Mutations in a nanobody directed at Halodesulfovibrio 8-oxo-dGTP diphosphatase

A phenylalanine on a loop of 8-oxo-dGTP diphosphatase from Halodesulfovibrio is the landmark of this site. The starting nanobody surrounds it with side chains and extends its CDR3 toward a nearby group of glutamates. All structures and binding effects here are a prediction model's estimates, not measurements.

Target sequence: MKKAITVVAGIVWDGERYLAARRPANAPFGGFWEFPGGKIEPGETPEAALVREFQEELDITPTEWKYWQTLTHEYEELIVTLLFFHITAFEGTLIPQEGHTVQWVMPHEACELDFLKADIPIVQALTTLA

Starting nanobody: QVQLVETGGGLVQAGGSLRLSCAASGNIISYLPMGWFRQAPGKQRELVAAISSDDITSYADSVKGRFTISRDNTKGSVYLQMNSLKPEDTAVYYCAAFWPLGFDDLISYWGRGTQVTVSS

Predicted structure:
């Protein structure tokens, strides 16, 4: 049986810009960009995981969100399911907790950033969201 | 079950070269990013180099220009060519496979490590 992992990720909006996060220089693929998020824990709903991950990683609490889409990646040893949410309101002051640098970007500007390969389809899809 | 086996470590004079190899079981290097990490006595494990399944590479600043990561999907192997070695490169070197999705890497497989000792 393949191992299966479900991940939540959030696209945090401030007006027409969204938050992009750059991996710490000392991490694998340091300097590449990604969306905040992480693994859903056993017994946890996707929404609870979203809140928890953003509290842990950015010190903010999402208060308004909307499910957007699911991507599934199937590999020989593993199935990964990514649930993407739009986040349109949060409480707290956004402070990266894990060494990321963050930037608010227009969707078209994000295409110039070196996003991790798994995130590129999302970056591209966000340029056509109308 | 994924297994990673490192070879190629040993004792070398400063300024010398070594090539580390990591044999990966299964077909994992075709889809998982791979990396080399190292740990010196009394220090935390640190990234040395990483390579994605589509050959995107990244390197720690301390090894840029001296070390090269590569892979061979046919042999299921990942390599670290280490040139211009310095005593501060002395460490146990570990091969790893991982998923860089979200802020935490989701899956980690680790080899047992191979010792590299650089004498002055």
């Amino acid at each position: 049986m393949k191992k299966a992992i479900t991940v939540v990720a959030g696209i945090v909006w401030d007006g027409e810009r969204y938050l992009a996060a750059r991996r710490p220089a000392n991490a694998p693929f340091g300097g590449f960009w990604e969306f905040p998020g992480g693994k859903i824990e056993p017994g946890e709903t996707p929404e609870a995981a979203l809140v928890r991950e953003f509290q842990e990683e950015l010190d903010i609490t999402p208060t308004e969100w909307k499910y957007w889409q699911t991507l599934t990646h199937e590999y020989e040893e593993l199935i990964v399911t990514l649930l993407f949410f739009h986040i349109t309101a949060f409480e707290g002051t956004l402070i990266p907790q894990e060494g990321h640098t963050v930037q608010w970007v227009m969707p078209h500007e994000a295409c110039e950033l070196d996003f991790l390969k798994a995130d590129i389809p999302i970056v591209q899809a966000l340029t056509t969201l109308a | 079950q994924v297994q990673l086996v490192e070879t190629g470590g040993g004792l070398v004079q400063a300024g010398g070269s070594l090539r580390l190899s990591c044999a990966a079981s299964g077909n994992i290097i075709s889809y998982l990013p791979m990396g080399w990490f190292r740990q010196a006595p009394g220090k935390q494990r640190e990234l040395v180099a990483a390579i994605s399944s589509d050959d995107i590479t990244s390197y720690a600043d301390s090894v840029k220009g001296r070390f090269t990561i590569s892979r061979d999907n046919t042999k299921g192997s990942v390599y670290l060519q280490m040139n211009s070695l310095k005593p501060e490169d002395t460490a146990v070197y570990y091969c790893a496979a991982f998923w860089p999705l979200g802020f935490d890497d989701l899956i980690s497989y680790w080899g047992r490590g191979t010792q590299v000792t650089v004498s002055s």

Numbering is sequential along each chain rather than by an antibody scheme. Residues belong to the nanobody unless assigned to the target. Each step is compared with the parent, the best design up to that point.

Step 1. Glutamine replaces Pro100, phenylalanine Leu101 and aspartate Phe103. These CDR3 residues touch, respectively, target Phe29, target Leu82 and a pocket including target Ala21, Pro36, Leu58 and His100. The change seems to hurt predicted binding and is dropped. Phe101 reaches target Val7 and Ala9, but Gln100 makes only glancing contact, and Asp103 lies near target Glu53, Glu57 and Glu98. Charge repulsion and lost packing are plausible causes, though the mutations cannot be separated.

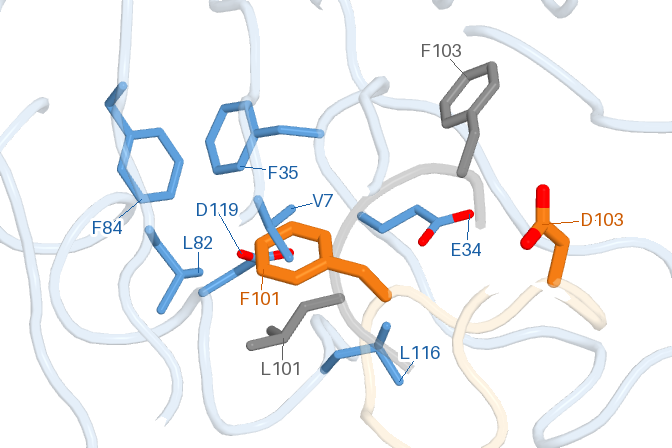
Aspartate in place of Phe103 and phenylalanine in place of Leu101 near target Val7, Glu34 and Leu82, with the old binder laid onto the new pose (old side chains gray, new orange, target blue). These views use one predicted model apiece and draw its polar contacts as dashes; only those that persist from model to model count as bonds in the text.

Step 2. Tyrosine goes in place of Ala50, which rests against target Pro28 and Phe29, and tryptophan in place of Ile107, which meets target Ile5 and Leu78. This form is predicted to perform far worse than the parent and is discarded. No reliable pose emerges. Both replacements add bulk at occupied surfaces, so either might crowd the interface.

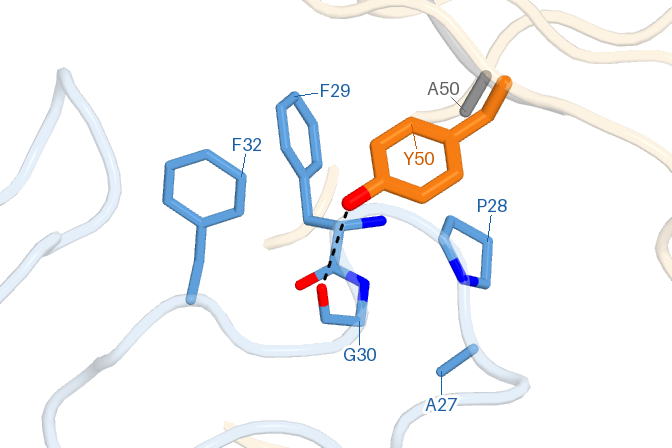
Tyrosine in place of Ala50, with target Pro28, Phe29 and Phe32.

Step 3. Isoleucine replaces Asp54, which pairs with target Lys117, and valine replaces Ser58, which hydrogen-bonds to the backbone of target Phe29. Affinity is expected to fall sharply, and the parent stays. The model cannot place this variant with confidence. Neither hydrocarbon side chain can make its predecessor's polar bond, and either loss could be responsible.

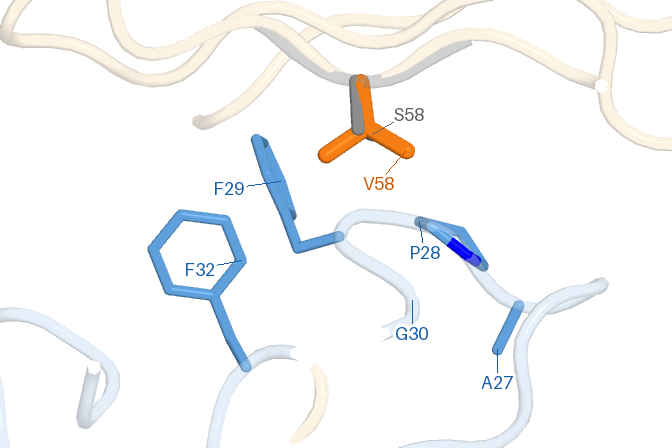
Valine in place of Ser58, laid onto the parent's pose beside target Pro28, Phe29 and Gly30.

Step 4. Serine replaces Pro33, threonine Ile56 and arginine Asp104. The first two contact target Phe29 and Phe32, respectively, while Asp104 sits near target Glu53, Glu57 and Glu98. Per the model, the combination probably boosts affinity, and it becomes the parent. Ser33 and Thr56 keep the old contacts, and Arg104 forms salt bridges with target Glu53, Glu56 and Glu98, despite the nearby target Arg52. Turning repulsion into attraction is the likeliest explanation, although that mutation is not tested alone.

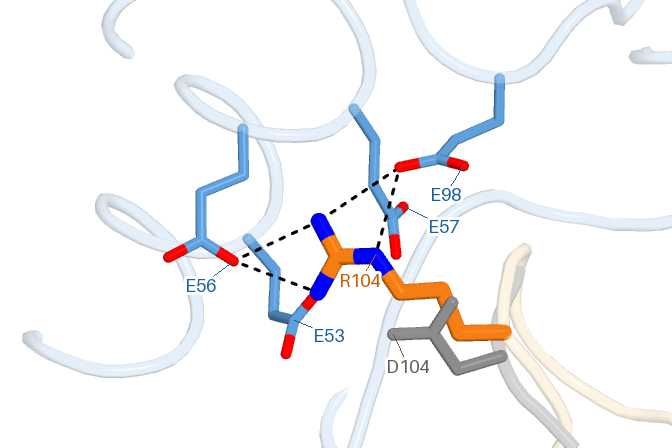
Arginine in place of Asp104, with target Glu53, Glu56, Glu57 and Glu98.

Step 5. Serine goes in place of Phe103, whose ring lies among target Ala21, Glu34, Pro36, Glu57, Leu58, Glu98 and His100. The change seems to hurt modelled binding badly and is not kept. Ser103 hydrogen-bonds to target Glu98 and still touches target Glu57, but reaches none of the rest. A new polar bond apparently cannot repay leaving the pocket largely empty.

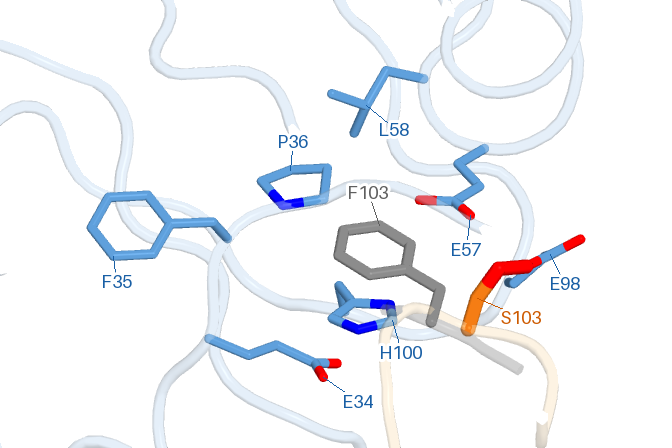
Serine in place of Phe103, with target Pro36, Glu57, Leu58 and Glu98.

Step 6. Valine replaces Ile28, a CDR1 residue that in the current parent leans on target Glu77. The valine form is predicted to outperform the parent and is carried forward. Val28 has no persistent target contact, while framework Leu47 picks up target Ala27. These small shifts do not clearly explain the gain.

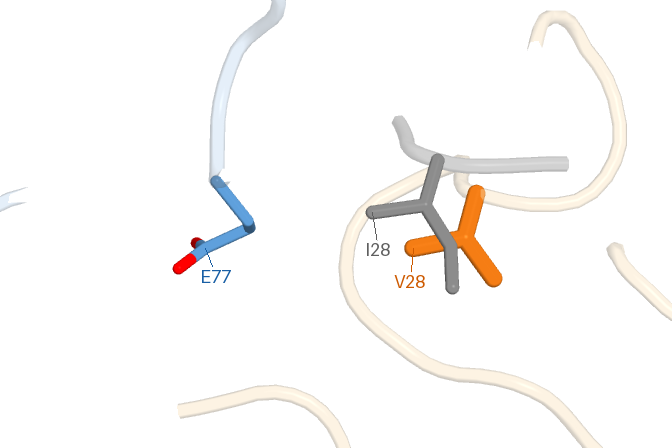
Valine in place of Ile28, with target Glu77.

Step 7. Methionine replaces Tyr31, which lies against target Tyr75 and Leu78 and hydrogen-bonds to the backbone of target Glu77. Glutamine replaces Ser108, whose backbone bonds to target Lys3. Predicted affinity decreases, so the parent stands. Met31 retains only target Tyr75, and Gln108 touches target Ile5 but loses the backbone bond. Losing tyrosine's ring and hydrogen bond may matter, though position 108 could share the blame.

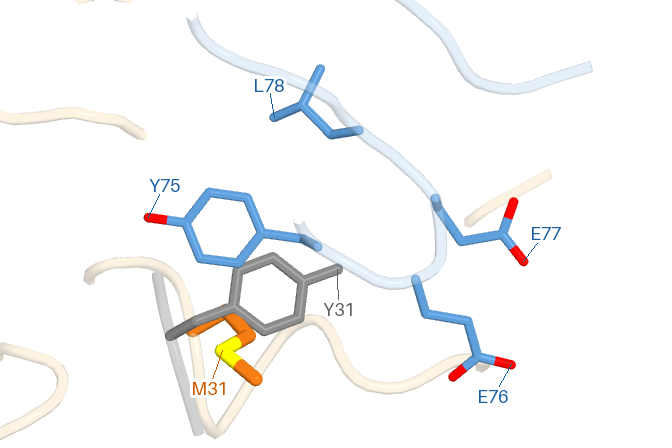
Methionine in place of Tyr31, with target Tyr75, Glu77 and Leu78.

Step 8. Isoleucine goes in place of Leu106, which contacts target Ile5 and Val7, and phenylalanine in place of Ser108, with its backbone bond to target Lys3. Per the model, the pair probably raises affinity, and both are retained. Ile106 keeps only target Ile5, whereas Phe108 preserves the backbone bond and settles against target Lys3, Ile5 and Leu78. Covering this hydrophobic strand surface plausibly helps, but neither mutation is isolated.

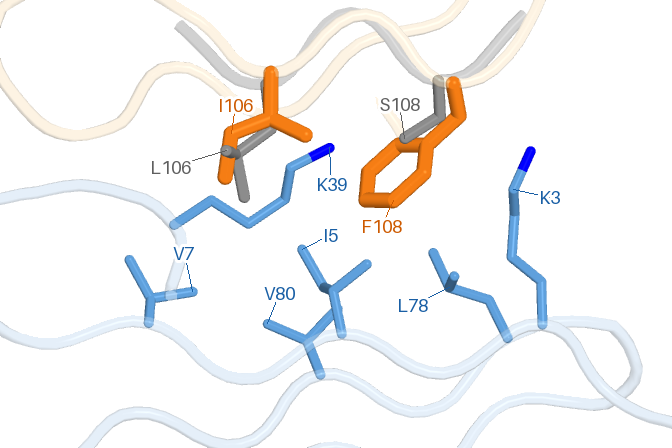
Phenylalanine in place of Ser108 and isoleucine in place of Leu106, with target Lys3, Ile5, Val7 and Leu78.

Step 9. Leucine replaces Trp99, which lies against target His73, Tyr75 and Val80. The change seems to help predicted binding, and the variant becomes the parent. Leu99 only grazes target Val80, while Phe103 regains a contact with target Glu34 that lapsed in step 8. A smaller residue might let CDR3 seat more comfortably, but the contacts alone do not account for the result.

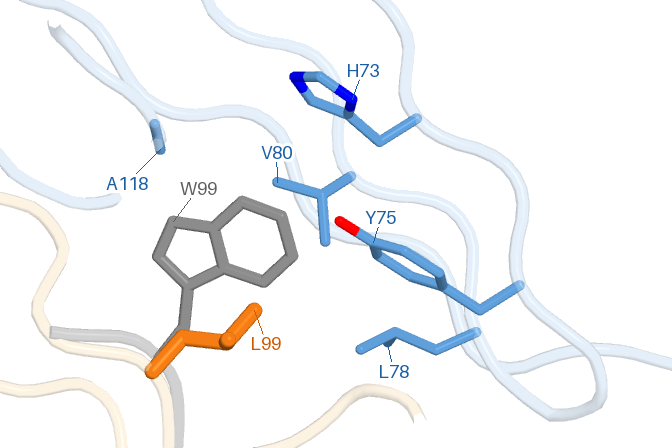
Leucine in place of Trp99, with target His73, Tyr75 and Val80.

Step 10. Valine goes in place of Phe103, which again spans the pocket from target Ala21 to His100. This form performs far worse than the parent in the prediction and is set aside. Val103 touches target Glu57, Glu98 and His100 but misses target Ala21, Pro36 and Leu58, and Asp54 loses its salt bridge. Hydrophobicity without reach appears insufficient here.

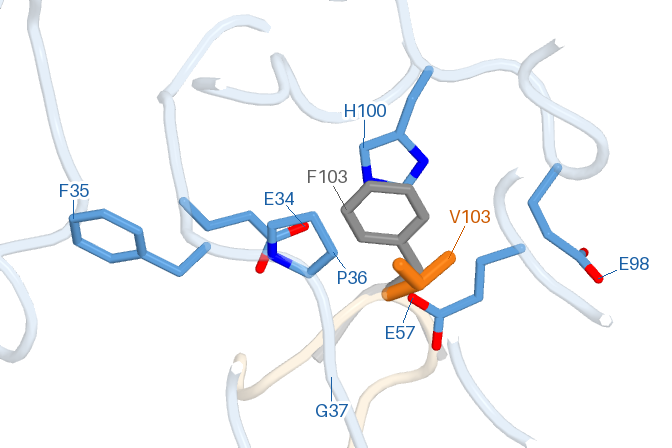
Valine in place of Phe103, with target Pro36, Glu57, Glu98 and His100.

Step 11. Isoleucine replaces Phe108, which covers target Ile5 and Leu78. Affinity is expected to stay about the same, and the parent keeps phenylalanine. Ile108 holds on to target Ile5 and trades target Leu78 for target Lys3. This patch seems to accept an aliphatic side chain as readily as a ring.

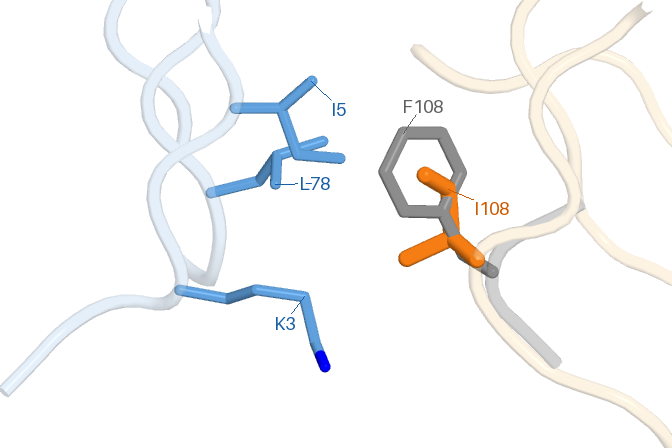
Isoleucine in place of Phe108, with target Lys3, Ile5 and Leu78.

Step 12. Leucine replaces Phe98, which meets target Pro28 and Phe29, and proline replaces Tyr109, which brushes target Lys3 and Glu77. Per the model, these mutations probably lower affinity greatly, and neither is kept. Leu98 touches only target Pro28, and Pro109 makes no lasting contact. The lost aromatic pairing with target Phe29 may be costly, or proline may distort the base of CDR3.

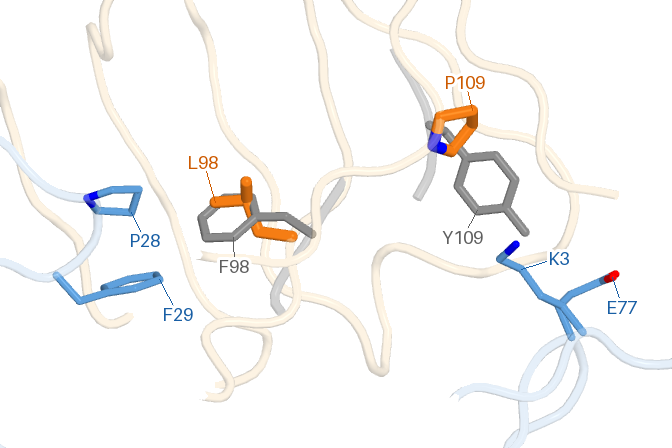
Leucine in place of Phe98 and proline in place of Tyr109, with target Lys3, Pro28, Phe29 and Glu77.

Step 13. Tyrosine goes in place of Pro100, which touches target Phe29 and Leu116, and glutamine in place of Asp105, the salt-bridge partner of target Arg23. The change seems to hurt computed binding and is dropped. Tyr100 reaches target Arg23, Pro28 and Phe29, but Gln105 holds no stable contact, and Ser33, Leu47 and Ala50 each lose a contact with the same target loop. Displacement of that loop and the missing charge pair could both contribute.

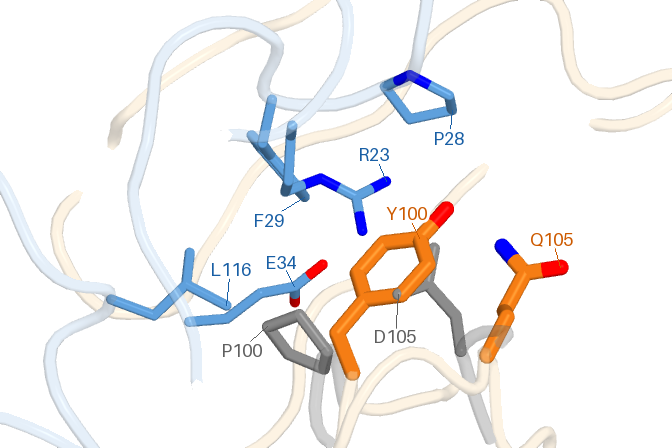
Tyrosine in place of Pro100 and glutamine in place of Asp105, with target Arg23, Pro28, Phe29 and Leu116.

Step 14. Tryptophan replaces Tyr109, which lightly touches target Lys3 and Glu77. The tryptophan form is predicted to perform on a par with the parent, which is retained. Trp109 lies more fully against both target residues. Added contact with such flexible, charged side chains is presumably worth little.

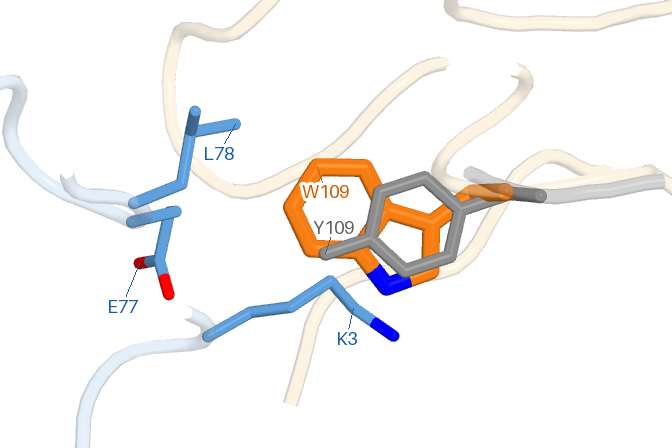
Tryptophan in place of Tyr109, with target Lys3, Glu77 and Leu78.

Step 15. Threonine replaces Tyr31, which engages target Tyr75, Glu77 and Leu78, and leucine replaces Phe103 in its pocket. Modelled affinity decreases, and the parent is unchanged. Thr31 keeps only target Tyr75. Leu103 preserves most of the pocket contacts and adds a backbone hydrogen bond to target Glu57, but misses target Ala21. Leucine may fill the space better than serine or valine, though its effect cannot be separated from the loss of Tyr31.

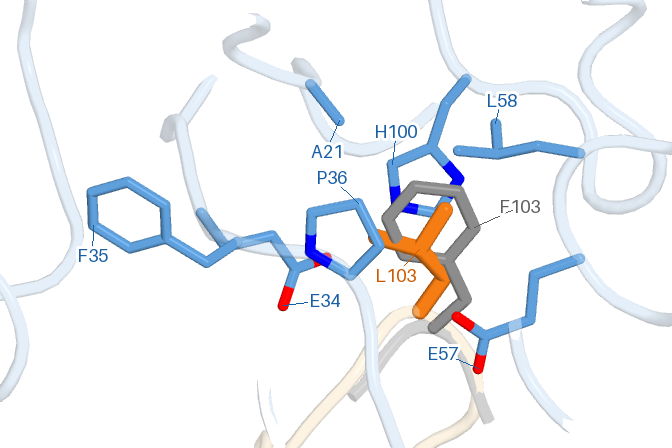
Leucine in place of Phe103, with target Ala21, Pro36, Glu57, Leu58 and His100.

Step 16. Leucine goes in place of Asp105, which pairs with target Arg23. Per the model, this probably lowers affinity by a wide margin, and it is rejected. Leu105 touches target Pro28 instead, while Ala50 loses its contact with that residue. Together with step 13, this suggests that a neutral side chain cannot substitute for the carboxylate.

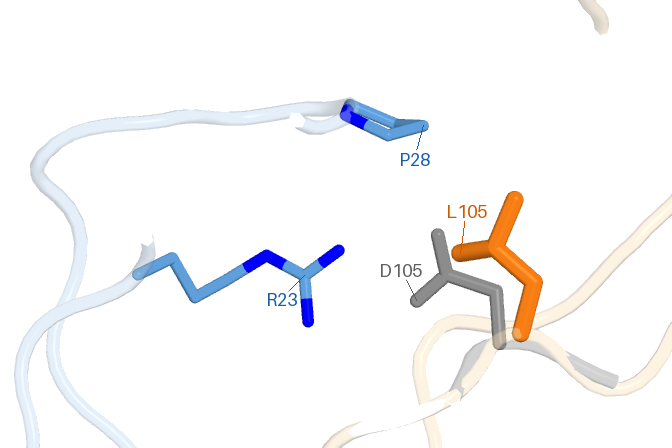
Leucine in place of Asp105, with target Arg23 and Pro28.

The best design is that of step 9, which carries Val28, Ser33, Thr56, Leu99, Arg104, Ile106 and Phe108. It is predicted to bind far better than the starting nanobody, with a confidently modelled interface.

Final sequence: QVQLVETGGGLVQAGGSLRLSCAASGNVISYLSMGWFRQAPGKQRELVAAISSDDTTSYADSVKGRFTISRDNTKGSVYLQMNSLKPEDTAVYYCAAFLPLGFRDIIFYWGRGTQVTVSS

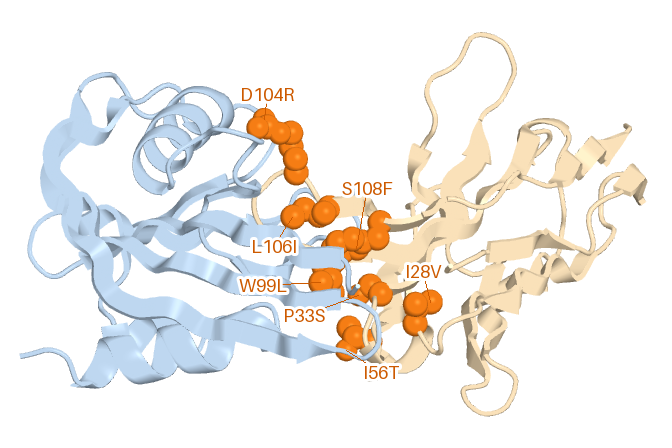
The whole final complex, with the target pale blue, the nanobody pale orange and side chains that differ from the start as orange spheres.

The predictions favor a large hydrophobic residue at position 103, with phenylalanine the best tried, in the pocket lined by target Ala21, Pro36 and Leu58. Beside it they favor arginine at 104 facing the target's glutamates, aspartate at 105 for target Arg23, and phenylalanine or isoleucine at 108 over target Ile5. Leucine is preferred to tryptophan at 99, and valine to isoleucine at 28.

On the weaker evidence of combined mutations, the predictions also favor keeping Ala50, Ser58, Phe98 and Pro100 around target Phe29, Asp54 against target Lys117, and Tyr31 beside target Tyr75. They argue against small or acidic residues at 103, loss of the charge at 105, and probably extra bulk against the loop bearing target Phe29.